The starting design was an 85-residue minibinder that set its first helix, three strands and a loop against a largely helical surface of the bacterial XisI protein.

Target sequence: MNELEKYRSAIKVILTEYYEIANIQVTENREVEASDRLAFDETRDQYLWFRFGWEGKKQIKYIIMYLCIKNGKIWVETDATNFCVVDDLLSAGIPQSDIVLGFHHPSKRELTEFAIA

Starting design: MEELFREFRARLRERVERHGARLIAAPYAPQPNLLGVAIKLRGEYHLVDMWYIENRYIIKIGDEEREFSSMEDAIDFIEERVVLQ

Folding the sequences together gives this model.
């Protein structure tokens, strides 16, 4: 398995596990008609975990977590969770230098040990 | 606080992975002194909450809640209840 295929696999495993955990919590809350969804486009390396549905009369539609691969690095573009997705990526064997915190302005990425781009 | 949570996760991960489990962060626990994790073992998820308040570790697993003064004792408790059953 080449390095890029390892990254794709790790992203899918991690997001799938987060999705499965979230499903446990939704099942326990019967007042919520929203459900979590996964959308993986491996051709373009776009990986989404999002929520769609209703909480009472309020429609819920938002991205919980969005990861993508650009130039051989994993970009954490959106993370609206208290998960430490970076920690799970590191644990999966992805080096810190191949992780970009895309939700930081580019000028701030120099202040971390993560990749600038 | 982030350094403490990172150390806790790293040490807990090492302890549970010896038994074939995986450590995963739990969703939707957005409180400043709370670390939520899930431990996946034999296809099942075990949700664990760790509160850190005034140098104390409060561990909640299901309906059980226990307080510890050291990180090691808190991790021992989690290992005992989740992986060593």
């Amino acid at each position: 398995m080449n390095e890029l295929e390892k990254y794709r696999s790790a992203i899918k495993v991690i997001l799938t596990e987060y999705y499965e955990i979230a499903n446990i919590q939704v099942t326990e809350n019967r007042e919520v008609e929203a459900s979590d969804r996964l959308a993986f486009d491996e051709t373009r390396d776009q990986y989404l975990w999002f929520r769609f549905g209703w909480e009472g009369k309020k429609q819920i539609k938002y991205i919980i977590m969005y990861l993508c691969i650009k130039n051989g690095k994993i970009w954490v573009e959106t993370d609206a969770t208290n998960f430490c997705v970076v920690d799970d990526l590191l644990s999966a064997g992805i080096p810190q230098s191949d992780i970009v915190l895309g939700f930081h302005h580019p000028s701030k990425r120099e202040l971390t040990e993560f990749a600038i781009a | 606080m982030e350094e403490l949570f990172r150390e806790f996760r790293a040490r807990l991960r090492e302890r549970v992975e010896r038994h074939g489990a995986r450590l995963i962060a739990a969703p939707y626990a957005p409180q400043p002194n709370l670390l939520g994790v899930a431990i996946k073992l034999r296809g099942e998820y075990h949700l664990v909450d760790m509160w850190y308040i005034e140098n104390r570790y409060i561990i909640k697993i299901g309906d059980e809640e226990r307080e510890f003064s050291s990180m090691e004792d808190a991790i021992d408790f989690i290992e005992e209840r989740v992986v060593l059953q």

The binder's helix carried R9, salt-bridged to target D87, and R13, which engaged target D87, D88 and S91. From the strands, R22 and K40 paired with target E17, while binder I24, A38 and Y45 gathered around target I21. In the loop, P27 rested on target F83. All structures and outcomes here came from computation, not from an assay.

## Trial 1: A26E+A38L

Binder A26, in the loop, grazed target F83, and A38, on the second strand, lay against target I21. Predicted affinity fell sharply. No reliable pose emerged; leucine may have crowded a snug site, but neither mutation was tested alone.

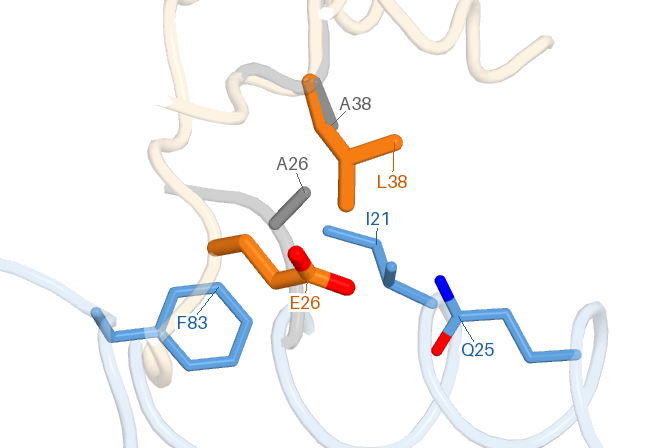
A26E+A38L overlaid on the earlier pose near target I21, Q25 and F83, with old side chains gray, new ones orange and target residues blue. Throughout, dashed lines are the polar contacts of just the one model drawn; the text goes by what most predictions agree on, which may be fewer bonds.

## Trial 2: R9H+R13H+L23N+A29Y

Both arginines bridged to target D87, while L23 and A29 brushed target D88 and N82, respectively. The result was a large decrease in predicted affinity. The binder could not be placed confidently, plausibly because mostly neutral histidines paired poorly with aspartates.

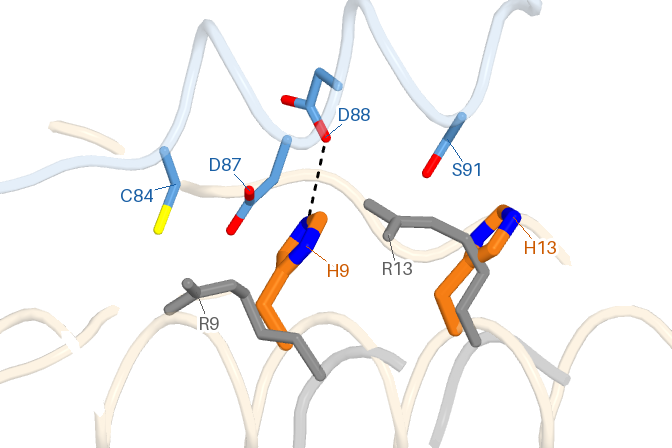
R9H and R13H beside target C84, D87, D88 and S91.

## Trial 3: R9I+A26V

Hydrophobic residues replaced R9, the partner of target D87, and A26, at the edge of target F83. Predicted affinity decreased. The pose was uncertain, though removing the salt bridge was a likely contributor.

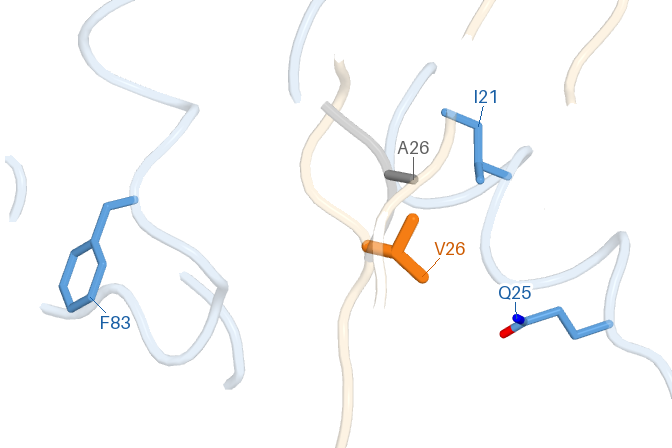
A26V near target I21, Q25 and F83.

## Trial 4: Y28R

Loop residue Y28 made only glancing contact with target Q25. Predicted affinity held steady, and the starting design remained the incumbent. In a shifted pose, R28 pressed against target Q25; new packing elsewhere may have offset lost hydrogen bonds to target S91 and E20.

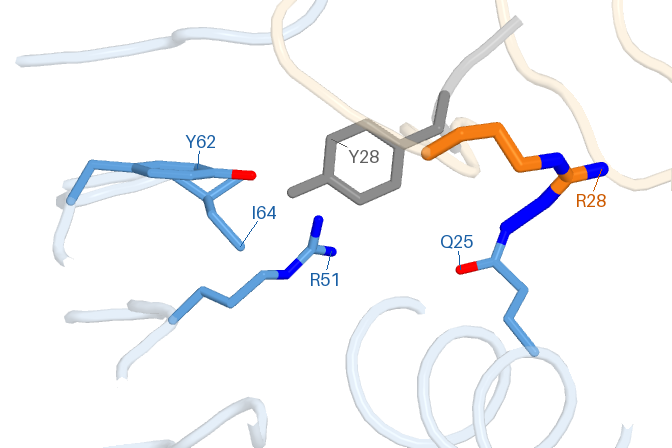
Y28R with target Q25, R51, Y62 and I64.

## Trial 5: E17K+A25N+A26N

The old contacts were all faint: binder E17, in the helix, with target S91; A25, on the first strand, with target Y18, F83, C84 and D88; and A26 with target F83. Predicted affinity rose, making this the incumbent.

N25 hydrogen-bonded to target D87, D88 and the C84 backbone, and its own backbone bonded to D88. N26 hydrogen-bonded to target Q25, while K17 found no stable partner. Better polar pairing probably helped, although no mutation was isolated.

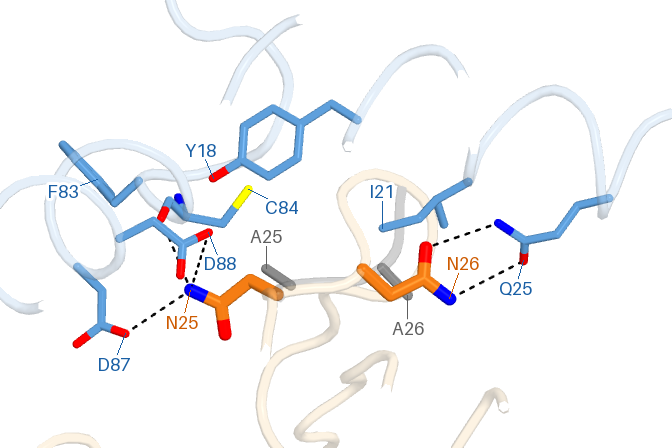
A25N and A26N among target Q25, C84, D87 and D88.

## Trial 6: R9D

R9 lay against target D87 and formed a salt bridge with it. Reversing its charge lowered predicted affinity steeply. D9 kept no lasting contact, suggesting that this acidic patch favored a long, positive side chain.

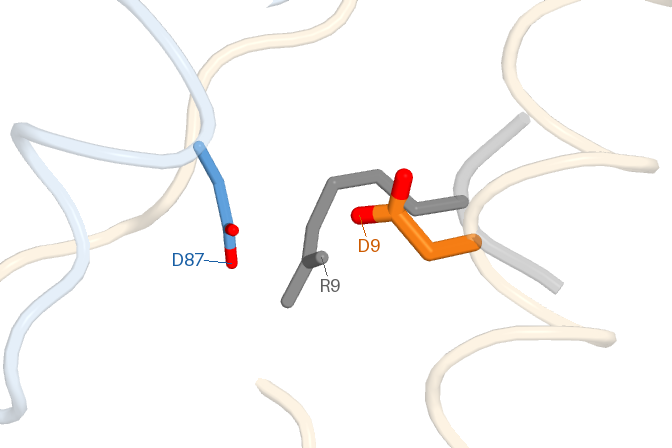
R9D opposite target D87.

## Trial 7: N26Q

Binder N26 hydrogen-bonded to target Q25. With the longer amide, predicted affinity was essentially unchanged, and the incumbent stayed. Q26 only skimmed target I21, Q25 and C84, so that bond appeared dispensable.

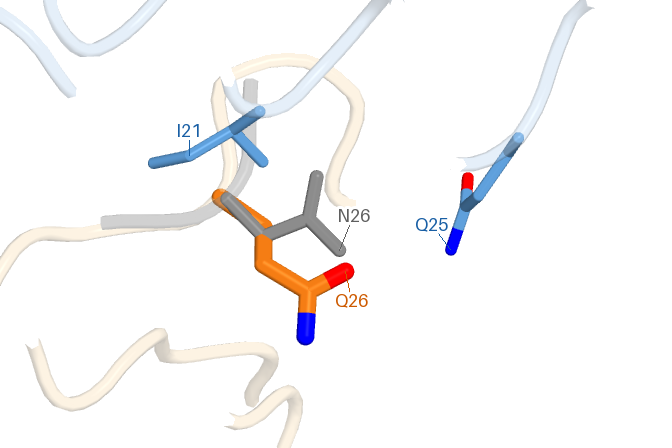
N26Q near target I21 and Q25.

## Trial 8: P27H+Y45N

P27 nestled against target Y18, W49 and T81. Y45, on the third strand, covered target E20, I21 and I24 and hydrogen-bonded to E20. Predicted affinity fell far below the incumbent's. No dependable pose remained, perhaps because both replacements put polar groups against largely nonpolar surfaces.

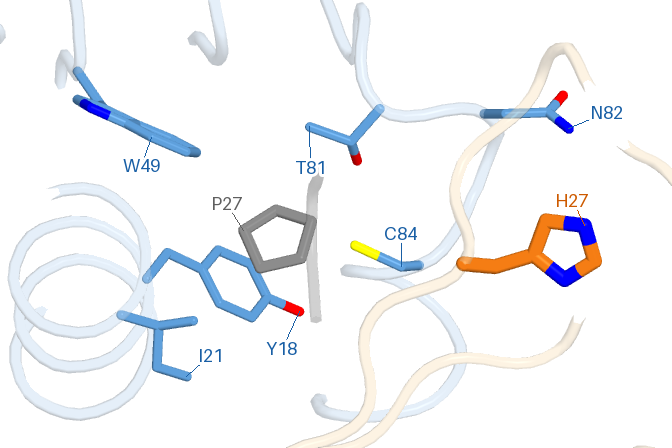
P27H overlaid on the earlier pose near target Y18, W49 and T81.

## Trial 9: P30Q+K40N+Y45H+L47H

P30 grazed target T81 and N82, K40 paired with target E17, Y45 spanned target E20, I21 and I24, and L47 met target Q25. A large fall in predicted affinity followed. Q30 reached target C84, H47 met target I21, and N40 and H45 hydrogen-bonded to target E17. These contacts apparently could not replace those lost, including the tyrosine's packing.

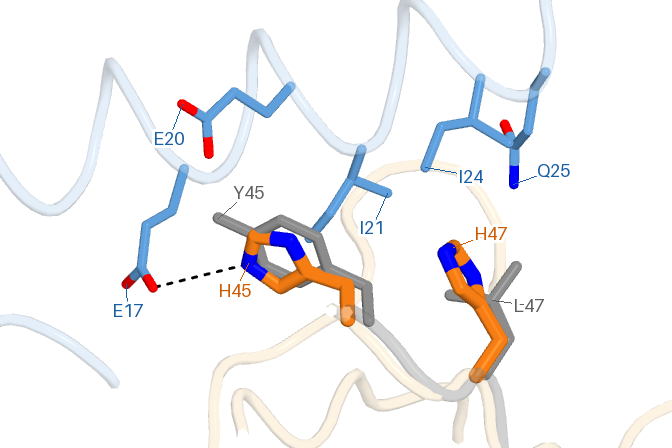
Y45H and L47H facing target E17, E20, I21, I24 and Q25.

## Trial 10: N25H

N25 was hydrogen-bonded to target C84, D87 and D88. Predicted affinity stayed level, so asparagine was retained. H25 kept the backbone bond to target D88 and leaned on D87 and D88, which may have compensated for the missing side-chain bonds.

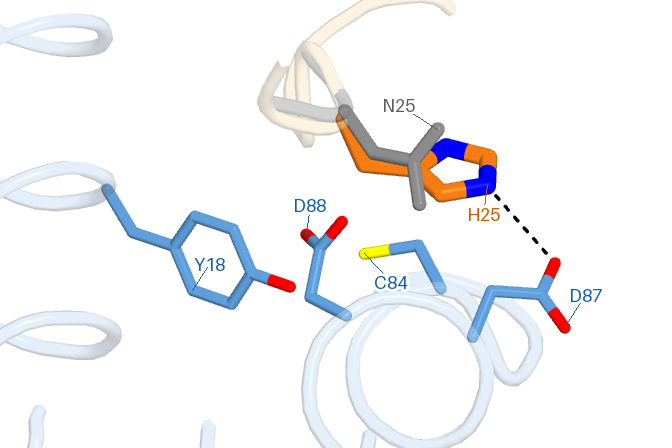
N25H beside target Y18, C84, D87 and D88.

## Trial 11: N25M+P30S+Y45R

This trial altered N25, bonded to target C84, D87 and D88; P30, near target T81 and N82; and Y45, lying over target E20, I21 and I24. Predicted affinity decreased greatly. M25 retained packing and the backbone bond but no side-chain hydrogen bonds, and S30 had no steady partner. R45 salt-bridged to target E17 and E20, yet the added attraction seemingly could not cover the combined losses.

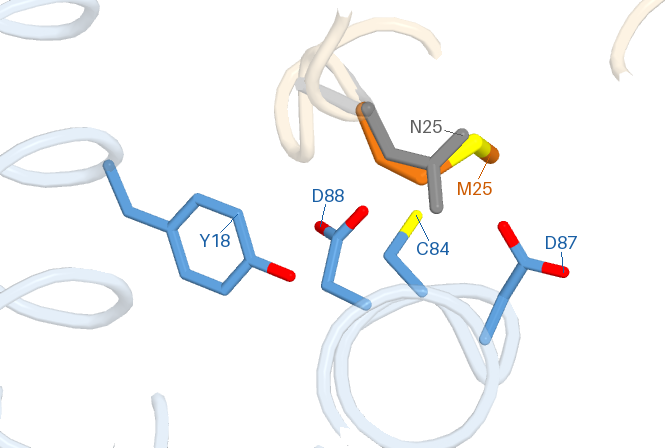
N25M with target Y18, C84, D87 and D88.

## Trial 12: L35N

L35, on the binder's second strand, had no persistent target contact. Predicted affinity increased, and the mutation was carried forward. N35 made no stable contact either, and binder R13 lost its salt bridge to target D88, so the contacts did not explain the gain.

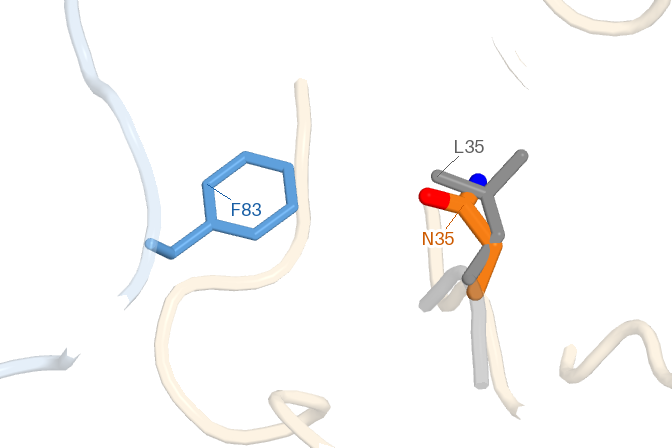
L35N shown with target F83.

## Trial 13: R9M+I24A+N26D+Y45L

Binder I24 sat among target I14, E17, Y18 and D88, while R9, N26 and Y45 bonded to target D87, Q25 and E20, respectively. Predicted affinity dropped steeply. Without a trustworthy pose, the likely causes, lost positive charge and reduced packing, could not be separated.

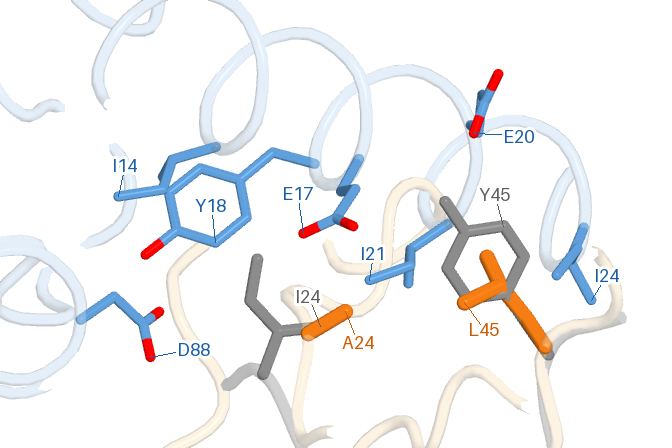
I24A and Y45L overlaid on the earlier pose near target I14, Y18, E20 and I21.

## Trial 14: L23P+I24M+K40Y+Y45F

L23 brushed target D88, binder I24 lay against target I14 and Y18, and K40 and Y45 bonded to target E17 and E20, respectively. The loss in predicted affinity was large. Placement was uncertain; proline may have disrupted the first strand, and phenylalanine lacked the hydroxyl for bonding to target E20.

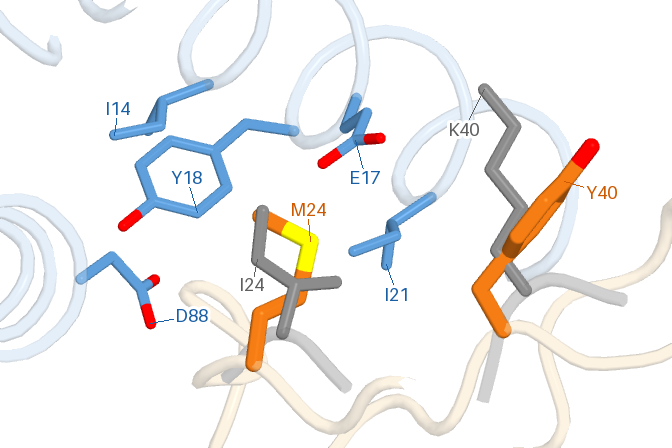
I24M and K40Y near target I14, E17, Y18, I21 and D88.

## Trial 15: Y28R+Q31E+R42G+W51Y

Y28 rested on target A22 and W49, whereas loop residues Q31 and R42 and strand residue W51 had no stable target contact. Predicted affinity rose, and all four mutations entered the incumbent. R28 still met target A22, the other three stayed unengaged, and binder L47 gained packing with target I24. The cause was unclear, particularly as Y28R alone had been neutral in the starting design.

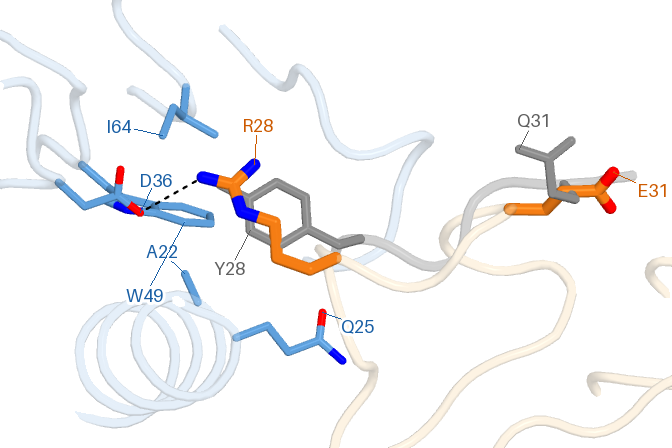
Y28R and Q31E with target A22, Q25, D36, W49 and I64.

## Trial 16: F8W+L23Y

In the incumbent, neither helix residue F8 nor strand residue L23 touched the target consistently. An increase in predicted affinity made this variant the new incumbent. W8 remained unengaged, and Y23 only grazed target D87 and D88. Binder R13 regained its bridge to target D88 and packed against S91, P27 reached target C84, and K40 lost its bridge to target E17. The benefit may therefore have been indirect.

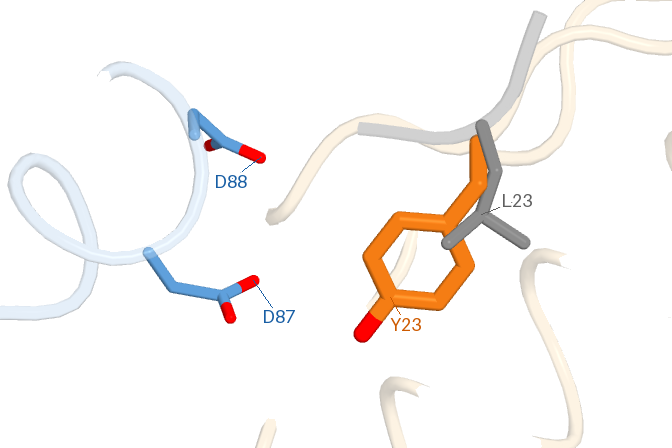
L23Y beside target D87 and D88.

## Trial 17: P27S+P30L

P27 fitted against target Y18, W49, T81 and C84, and P30 against target T81. Predicted affinity fell heavily. S27 and L30 made only marginal contacts around target N82, and binder R13 lost its bridge to target D87. Despite some new contacts elsewhere, the loop probably missed the packing and rigidity of one or both prolines.

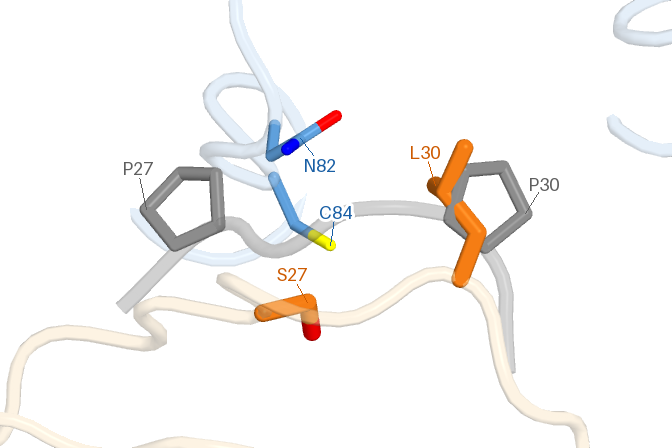
P27S+P30L near target N82 and C84, with the old binder overlaid on the new pose.

## The final design and the target's preferences

The best design came from trial 16, with a confidently modelled interface and predicted affinity far above the start. It carried F8W+E17K+L23Y+A25N+A26N+Y28R+Q31E+L35N+R42G+W51Y.

Final design: MEELFREWRARLRERVKRHGARYINNPRAPEPNLNGVAIKLGGEYHLVDMYYIENRYIIKIGDEEREFSSMEDAIDFIEERVVLQ

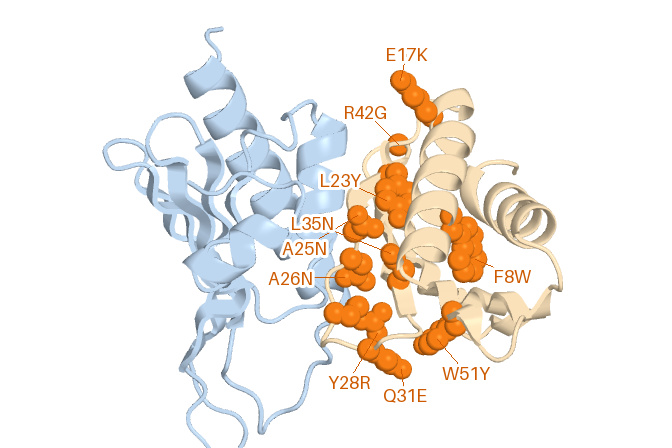
The final complex, with the target pale blue, the binder pale orange and side chains changed from the start as orange spheres.

The predictions favored arginines at binder positions 9 and 13, facing target D87 and D88, though only position 9 was tested alone. Binder R22 supplied similar charge pairing with target E17. Position 25 accepted asparagine or histidine, each with a backbone bond to target D88, and position 26 accepted either amide.

The favored packing came from aliphatic binder I24 against target I14 and Y18, compact P27 against target Y18 and W49, P30 against target T81, small A38 against target I21, and aromatic Y45 across target E20, I21 and I24. Evidence for these positions came from combined mutations, so their individual weights remained uncertain. The predictions argued against an acid at position 9, and against combinations that removed the helix arginines, replaced the loop prolines or gave up Y45, even in exchange for new salt bridges.